The target was a bacterial TfoX domain protein, possibly a single domain of a longer chain, and the binder was a nanobody of 123 residues.

Target sequence: MFGGVGLYAQGLFFGLIDDDTLYLKGDESLRPDFEAAGSLQFAPFGMSPMAYWSAPAEALDEPDLMVEWARRSIAVAAARKTRKAR

Starting nanobody: QVQLVETGGGLVQAGGSLRLSCVASGGSLSDYLVGWFRQAPGKERDFVAGITKDGLLRYYQDSVKGRFTISRDNAKNTVYLQMNSLKPEDTAVYYCKAFNSFRYLFSGSGGVWGRGTLVTVSS

The two are predicted to dock like this:
Amino acid sequence: MFGGVGLYAQGLFFGLIDDDTLYLKGDESLRPDFEAAGSLQFAPFGMSPMAYWSAPAEALDEPDLMVEWARRSIAVAAARKTRKAR
Amino acid sequence: QVQLVETGGGLVQAGGSLRLSCVASGGSLSDYLVGWFRQAPGKERDFVAGITKDGLLRYYQDSVKGRFTISRDNAKNTVYLQMNSLKPEDTAVYYCKAFNSFRYLFSGSGGVWGRGTLVTVSS
Repeated sequence: MFGGVGLYAQGLFFGLIDDDTLYLKGDESLRPDFEAAGSLQFAPFGMSPMAYWSAPAEALDEPDLMVEWARRSIAVAAARKTRKAR
Repeated sequence: QVQLVETGGGLVQAGGSLRLSCVASGGSLSDYLVGWFRQAPGKERDFVAGITKDGLLRYYQDSVKGRFTISRDNAKNTVYLQMNSLKPEDTAVYYCKAFNSFRYLFSGSGGVWGRGTLVTVSS
């Protein structure tokens, strides 16, 4: 069960915090980059994996790198919202 | 080490607005991520909003999106939280935190806390 906090930037849901772990929104185009960085896909107990991956450890330690990862997650959220609005 | 003081709290009616300030001394806020957190009576301290050093990423928890705006003015060594359309559920002591790693975004350790400022929203 998701009991954490959803994160919004520019009105777009781009990430979440669950059990003290930050997860970033992704898609199949971003999956290889997350996996290469060692990120794990969010899969709360009893649920199928969701389209969120743990923030790479390097990004947690380097704020400028986190901004770059977050920008990509925001772009995924924006593209999804644009399809829904049309 | 940087020290933080929050100001701007007070009593306000529902639907009203307040602007909180987090003023730093003893060091420059420009080197820090800053977040606002709040603690209602009997509850844990919860994340409200955060802003990166350069202000390029400003992010909010879902309960305040569209109502609250975080900003910074590094020349004044200050971070702000503009709170609009206030609800009684926003009543809490508001704290700012300065930290240098996203590892500390959701923990009580790491970084520096202000003393807090009370916001009371009456119905």

The site on the target combined strands, including G4 to A9, F14, I17 and L22, with a largely helical stretch from A57 to I74. It offered hydrophobic side chains such as L7, L60, P63 and M66, alongside the acidic D20, D61 and D64. Residues are numbered sequentially along each chain, with no antibody numbering scheme. All structures and all shifts in binding were computed, and none was checked by experiment.

## Mutant 1: K53E, S101N, F102L, S109N

The starting nanobody served as the current lead. Its K53, in CDR2, grazed target P63. In CDR3, S101 and F102 hydrogen-bonded to the backbone of target L60, F102 also packed against target L60, P63 and M66, and S109 had no lasting contact. Once the four edits were in the sequence, predicted affinity was far lower.

No reliable pose emerged. A smaller side chain at 102 or a new negative charge near an acidic surface could have hurt, but the edits could not be judged separately.

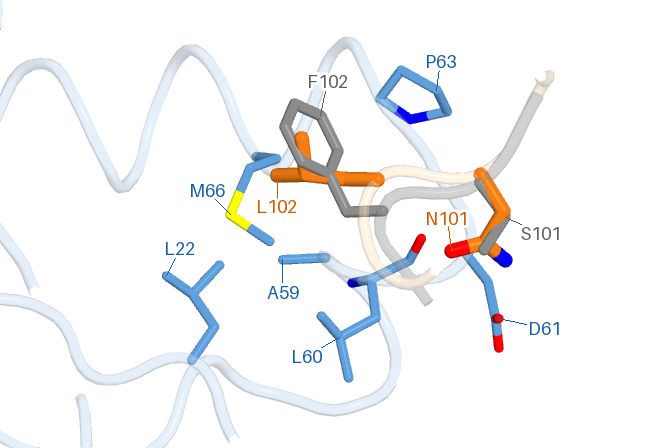
F102L and S101N are overlaid on the earlier pose near target L60, P63 and M66, with old side chains gray, new ones orange and target residues blue. Throughout, dashed lines are the polar contacts of just the one model drawn; the discussion ignores those that don't recur across predictions.

## Mutant 2: N100K

Binder N100 only brushed target D61 and P63. Placed in the current lead, N100K shifted predicted binding unfavorably and was dropped.

The lysine grazed target P63 and formed no salt bridge. Binder S101 and R103 actually gained contacts with target D61 and L60, respectively, so the contacts did not explain the loss.

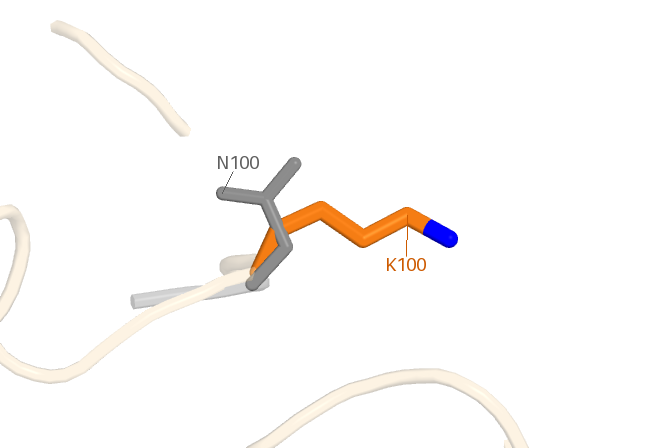
N100K is shown with no target residue near enough to draw.

## Mutant 3: R58I

Binder R58, in CDR2, lightly touched target Y8 and A9. The R58I mutant showed essentially unchanged binding in the prediction, and the current lead stayed.

I58 made a backbone hydrogen bond with target Y8. Binder F47 moved from target L7 to V5, binder K53 gained a salt bridge to target D64, and binder T52 left target V67. Such gains and losses may have cancelled.

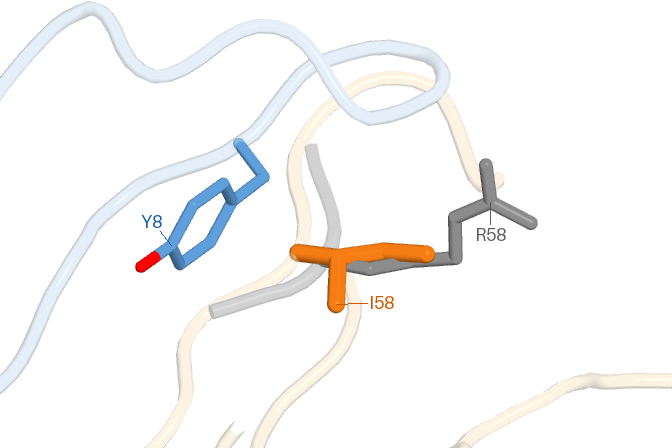
R58I is shown beside target Y8, with the old binder overlaid on the new pose.

## Mutant 4: L29I, L57I, R58T, G110A

Binder L57 rested on target A70 and binder R58 skimmed target Y8 and A9, while L29 and G110 made no stable contact. The predicted affinity conferred by these edits exceeded that of the current lead, and all four were carried forward.

The pose shifted. I57 reached target L7 and F14 as well as A70, and T58 paired its backbone with target Y8. Binder L56 gained target R71, binder F47 and Y59 gained target V5, and binder D54 no longer sat near the like charge of target D64. R58I had produced the backbone bond and removed the same repulsion without benefit, so fuller hydrophobic packing around I57 was a plausible, though unisolated, contributor.

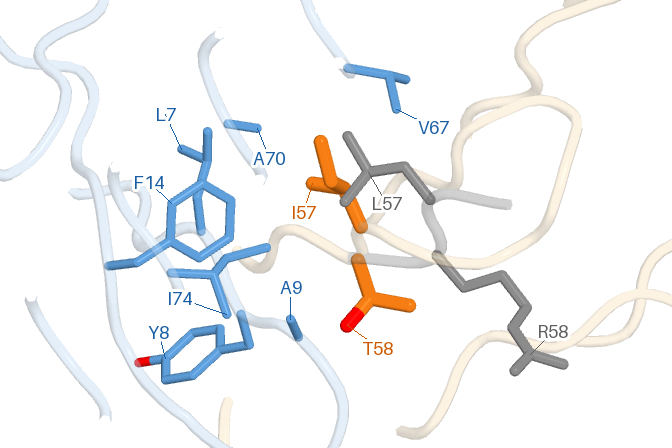
L57I and R58T are shown with target L7, Y8, F14 and A70.

## Mutant 5: K53H

In the current lead, K53 lay against target P63. According to the prediction, K53H made the binder better at holding the target, and the edit was kept.

H53 retained target P63 and added both packing and a hydrogen bond to target D64. The compact ring probably suited a spot where proline and aspartate sit side by side, since histidine offers a flat surface and a polar nitrogen together.

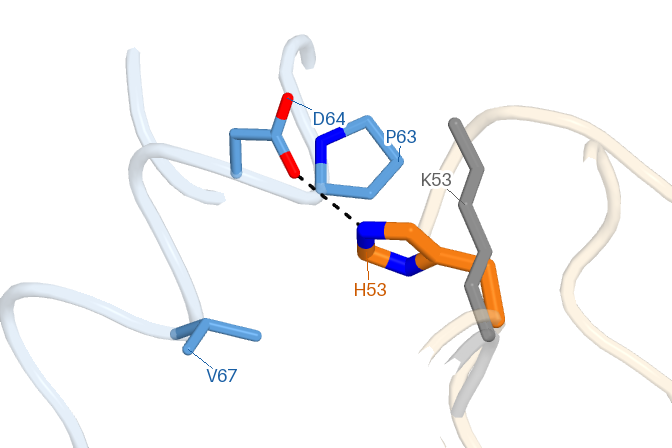
K53H is shown with target P63, D64 and V67.

## Mutant 6: H53R, S101T

Binder H53 engaged target P63 and D64, and binder S101 hydrogen-bonded to the backbone of target L60. Judged against the current lead, the computed effect of the pair was a reduction in binding.

R53 kept target P63 and formed a salt bridge with target D64. T101 touched target D61 but lacked serine's hydrogen bond. That loss may have outweighed the salt bridge, although neither edit was tested alone.

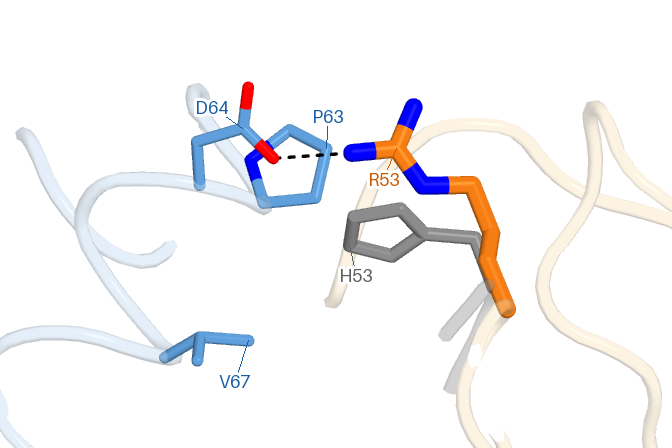
H53R is shown with target P63, D64 and V67.

## Mutant 7: F106E

Binder F106, in CDR3, lay against target I17 and D20. With F106E in the sequence, modelled affinity was far lower.

The mutant could not be placed on the target with confidence. Glutamate probably failed in two ways, removing the hydrophobic cover from target I17 and bringing a negative charge toward target D20.

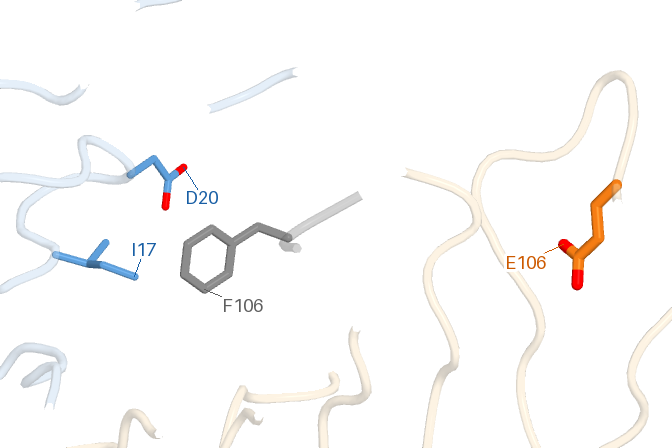
F106E is overlaid on the earlier pose beside target I17 and D20.

## Mutant 8: F99Y, N100K

Binder F99 had no persistent target contact, and N100 brushed target D61 and P63. Together, the edits shifted predicted binding favorably, and this mutant became the current lead.

Y99 still made no lasting contact, and K100 only grazed target P63. Packing against target D61 passed from binder R103 to S101, which hardly explained the gain. N100K alone had hurt the starting design, so the difference could have come from F99Y or from the edits accumulated since.

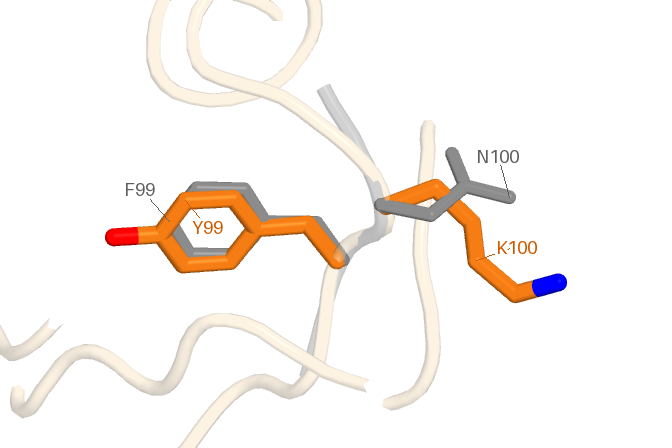
F99Y and N100K are shown with no target residue near enough to draw.

## Mutant 9: L56I, Y59F, S101R, F102Y

In CDR2, L56 contacted target R71 and I74, and Y59 contacted target L7. In CDR3, S101 engaged target L60 and D61, and F102 nestled among target L22, L60 and M66. The mutant showed sharply reduced binding in the prediction.

I56 gave up its helix packing, R101 lost the hydrogen bond to target L60, and Y102 traded target L22 for P63. F59 gained target V5 and I17, but binder H53 lost its hold on target P63 and D64. The damage seemed to be spread across both loops.

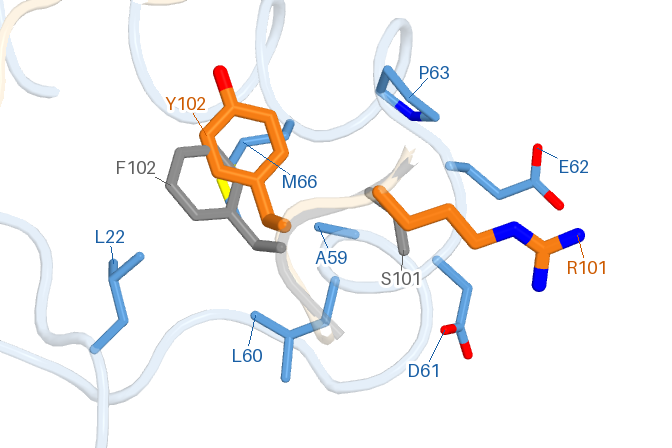
F102Y and S101R are shown with target L22, L60, D61, P63 and M66.

## Mutant 10: T58L

Binder T58 hydrogen-bonded to the backbone of target Y8 through both its own backbone and its hydroxyl. The computed affinity with T58L roughly equalled that of the current lead, so threonine stayed.

L58 kept only the backbone bond. Together with R58I, this suggested that the position tolerated quite different side chains and that the hydroxyl was dispensable.

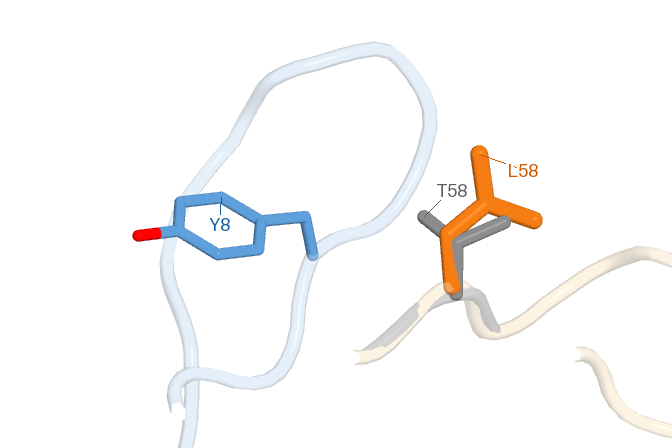
T58L is shown beside target Y8.

## Mutant 11: L33I, L56I, F102I, F106L

Binder L33 touched target P63, and L56 touched target R71 and I74. Binder F102 covered target L22, L60 and M66, and F106 covered target I17 and D20. According to the prediction, these edits made the binder far worse at holding the target.

I33 and I56 made only glancing contacts. I102 kept its backbone bond but packed against target L60 alone, while L106 touched target I17 and L60. Every replacement was hydrophobic, so size and shape probably mattered beyond hydrophobicity itself.

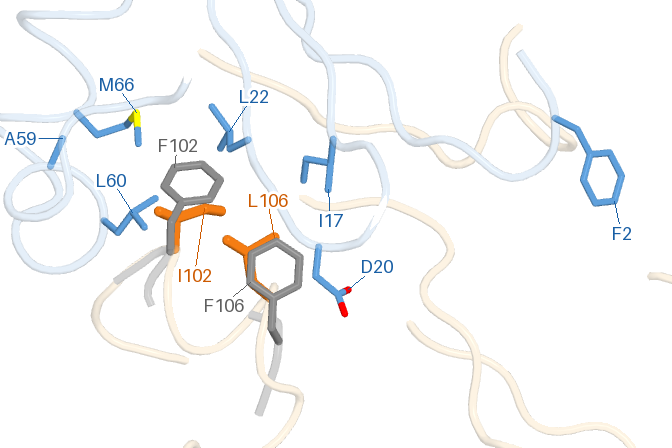
F102I and F106L are shown with target I17, D20, L22, L60 and M66.

## Mutant 12: H53Y, F106V

Binder H53 held target P63 and D64, while F106 sat on target I17 and D20. Against the current lead, the modelled effect of these edits was a large reduction in binding.

Y53 kept target P63 without bonding to D64, and V106 contacted target V5 and I17. Some CDR3 contacts were gained, but binder L33, L56 and I57 lost target P63, I74 and A70, respectively. A looser fit along the helix was a likely cause, to which either edit could have contributed.

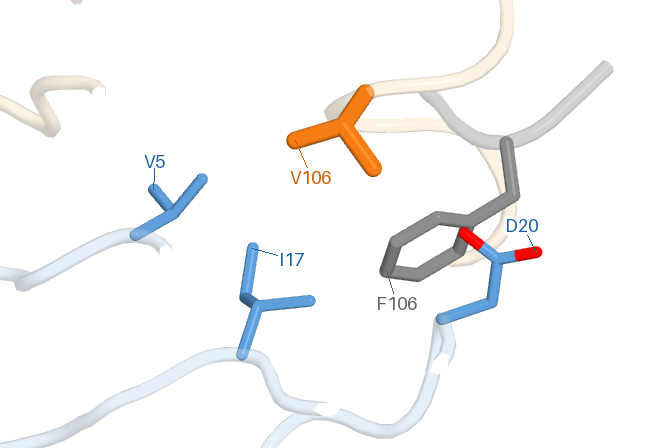
F106V is shown with target V5, I17 and D20, with the old binder overlaid on the new pose.

## Mutant 13: H53F, S101N, L105I, S107D

Binder H53 and S101 supplied hydrogen bonds to target D64 and L60, respectively. Binder L105 skimmed target I17, and S107 had no stable contact. Once these edits were in place, predicted affinity was lower.

F53 packed against target P63, and N101 against target L60, D61 and P63, but both hydrogen bonds were gone. I105 and D107 added no contacts. The same helix contacts disappeared as in mutant 12, hinting that a larger aromatic ring at 53 disturbed the fit.

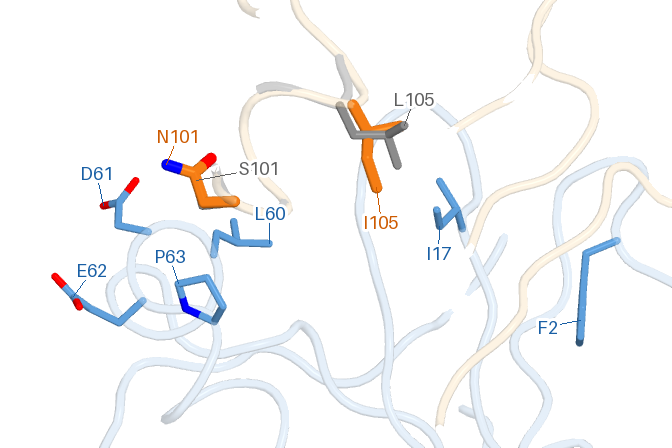
S101N and L105I are shown with target I17, L60, D61 and P63.

## Mutant 14: S101F

Binder S101 bonded to the backbone of target L60 and rested against target D61. Placed in the current lead, S101F shifted predicted binding steeply downward.

F101 touched target D61 and P63 but had no hydroxyl to make the bond. The pose moved, and despite some new contacts, binder L33 lost target P63 and binder L56 lost target R71. This single edit suggested that the position was poorly suited to a bulky, nonpolar ring.

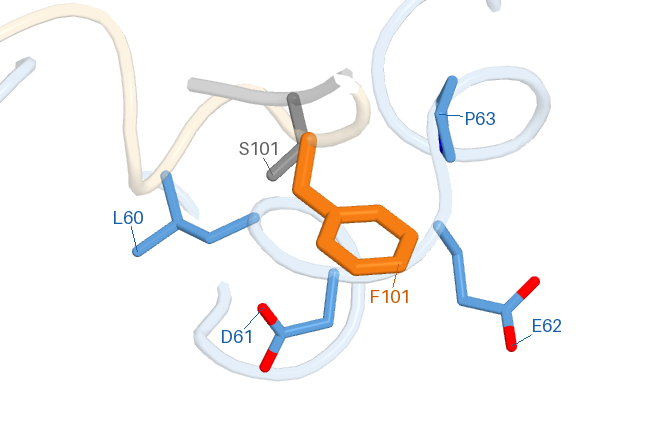
S101F is shown with target L60, D61, E62 and P63.

## Mutant 15: H53F, Y59T

Binder H53 engaged target P63 and D64, and Y59 leaned on target L7. The double mutant showed greatly reduced binding in the calculation.

F53 could not hydrogen-bond to target D64. T59 still touched target L7, but binder I57 no longer did, and binder L33 and L56 again lost target P63 and I74. This fitted the earlier pattern at 53, and the smaller side chain at 59 may have added to the loss.

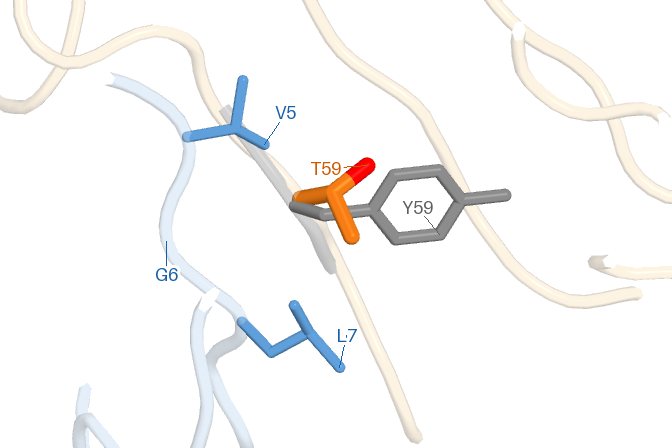
Y59T is shown with target V5, G6 and L7.

## Mutant 16: I57Y, T58L, Y59S, F102M

Binder I57 contacted target L7, F14 and A70, T58 bonded to target Y8, Y59 touched target L7, and F102 covered target L22, L60 and M66. The predicted affinity conferred by these edits trailed far behind that of the current lead.

No dependable pose was found. Since T58L alone had been neutral, suspicion fell on the other three edits, which altered hydrophobic packing residues in both CDR2 and CDR3.

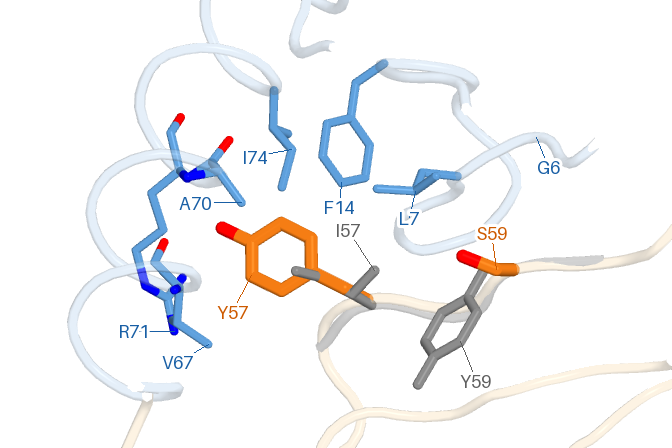
I57Y and Y59S are overlaid on the earlier pose near target L7, F14 and A70.

## Mutant 17: D31S, H53R, S101N, Y104L

Binder D31 and Y104 had no lasting contacts, while H53 and S101 hydrogen-bonded to target D64 and L60, respectively. According to the prediction, the edits left the binder about as good at holding the target, and they were not adopted.

R53 formed a salt bridge with target D64, and N101 hydrogen-bonded to the backbone of target D61. S31 and L104 stayed out of steady contact. Unlike in mutants 6 and 13, positions 53 and 101 both kept polar bonds to the target, which may explain the tolerance.

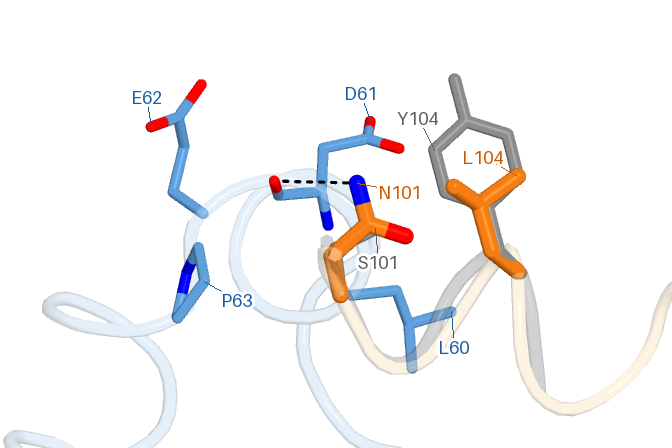
S101N and Y104L are shown with target L60, D61, E62 and P63.

## What the target favored

The best design was mutant 8, carrying L29I, K53H, L57I, R58T, F99Y, N100K and G110A. Its predicted binding was far better than that of the starting nanobody, and its interface was modelled with confidence.

Final nanobody: QVQLVETGGGLVQAGGSLRLSCVASGGSISDYLVGWFRQAPGKERDFVAGITHDGLITYYQDSVKGRFTISRDNAKNTVYLQMNSLKPEDTAVYYCKAYKSFRYLFSGSAGVWGRGTLVTVSS

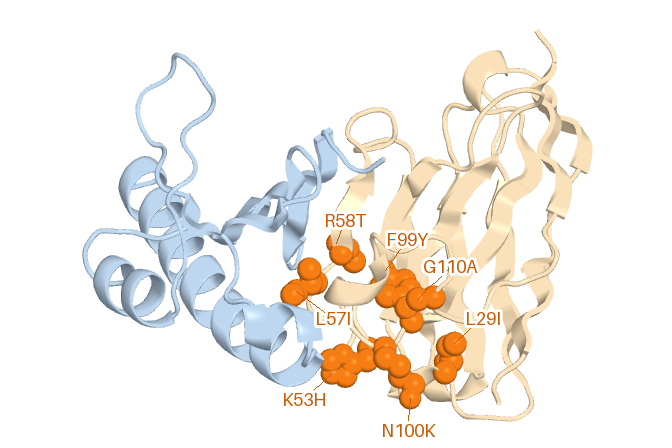
The final complex is shown with the target pale blue, the binder pale orange and the side chains that differ from the start as orange spheres.

Along the target's strands, the predictions favored backbone pairing supported by hydrophobic packing. Binder T58, Y60 and D62 paired with target Y8, G6 and G4, respectively, and the side chain at 58 was fairly free to vary. Binder I57 bridged target L7, F14 and A70, flanked by Y59 on target L7 and L56 on target R71 and I74.

Along the helices, they favored a residue at binder position 53 that could both pack against target P63 and bond to target D64, with histidine the best supported. At 101 they favored a small polar side chain able to reach the target's backbone. Phenylalanine was preferred at 102, against target L22, L60 and M66, and at 106, against target I17, although 102 was only ever changed alongside other positions. Binder R103, never edited, supplied a salt bridge to target D61.

The clearest things to avoid, each predicted from a single edit, were glutamate at 106 and a bulky ring at 101. With less certainty, the predictions also disfavored phenylalanine or tyrosine at 53, isoleucine at 56, small residues at 59, and smaller hydrophobic side chains at 102 or 106.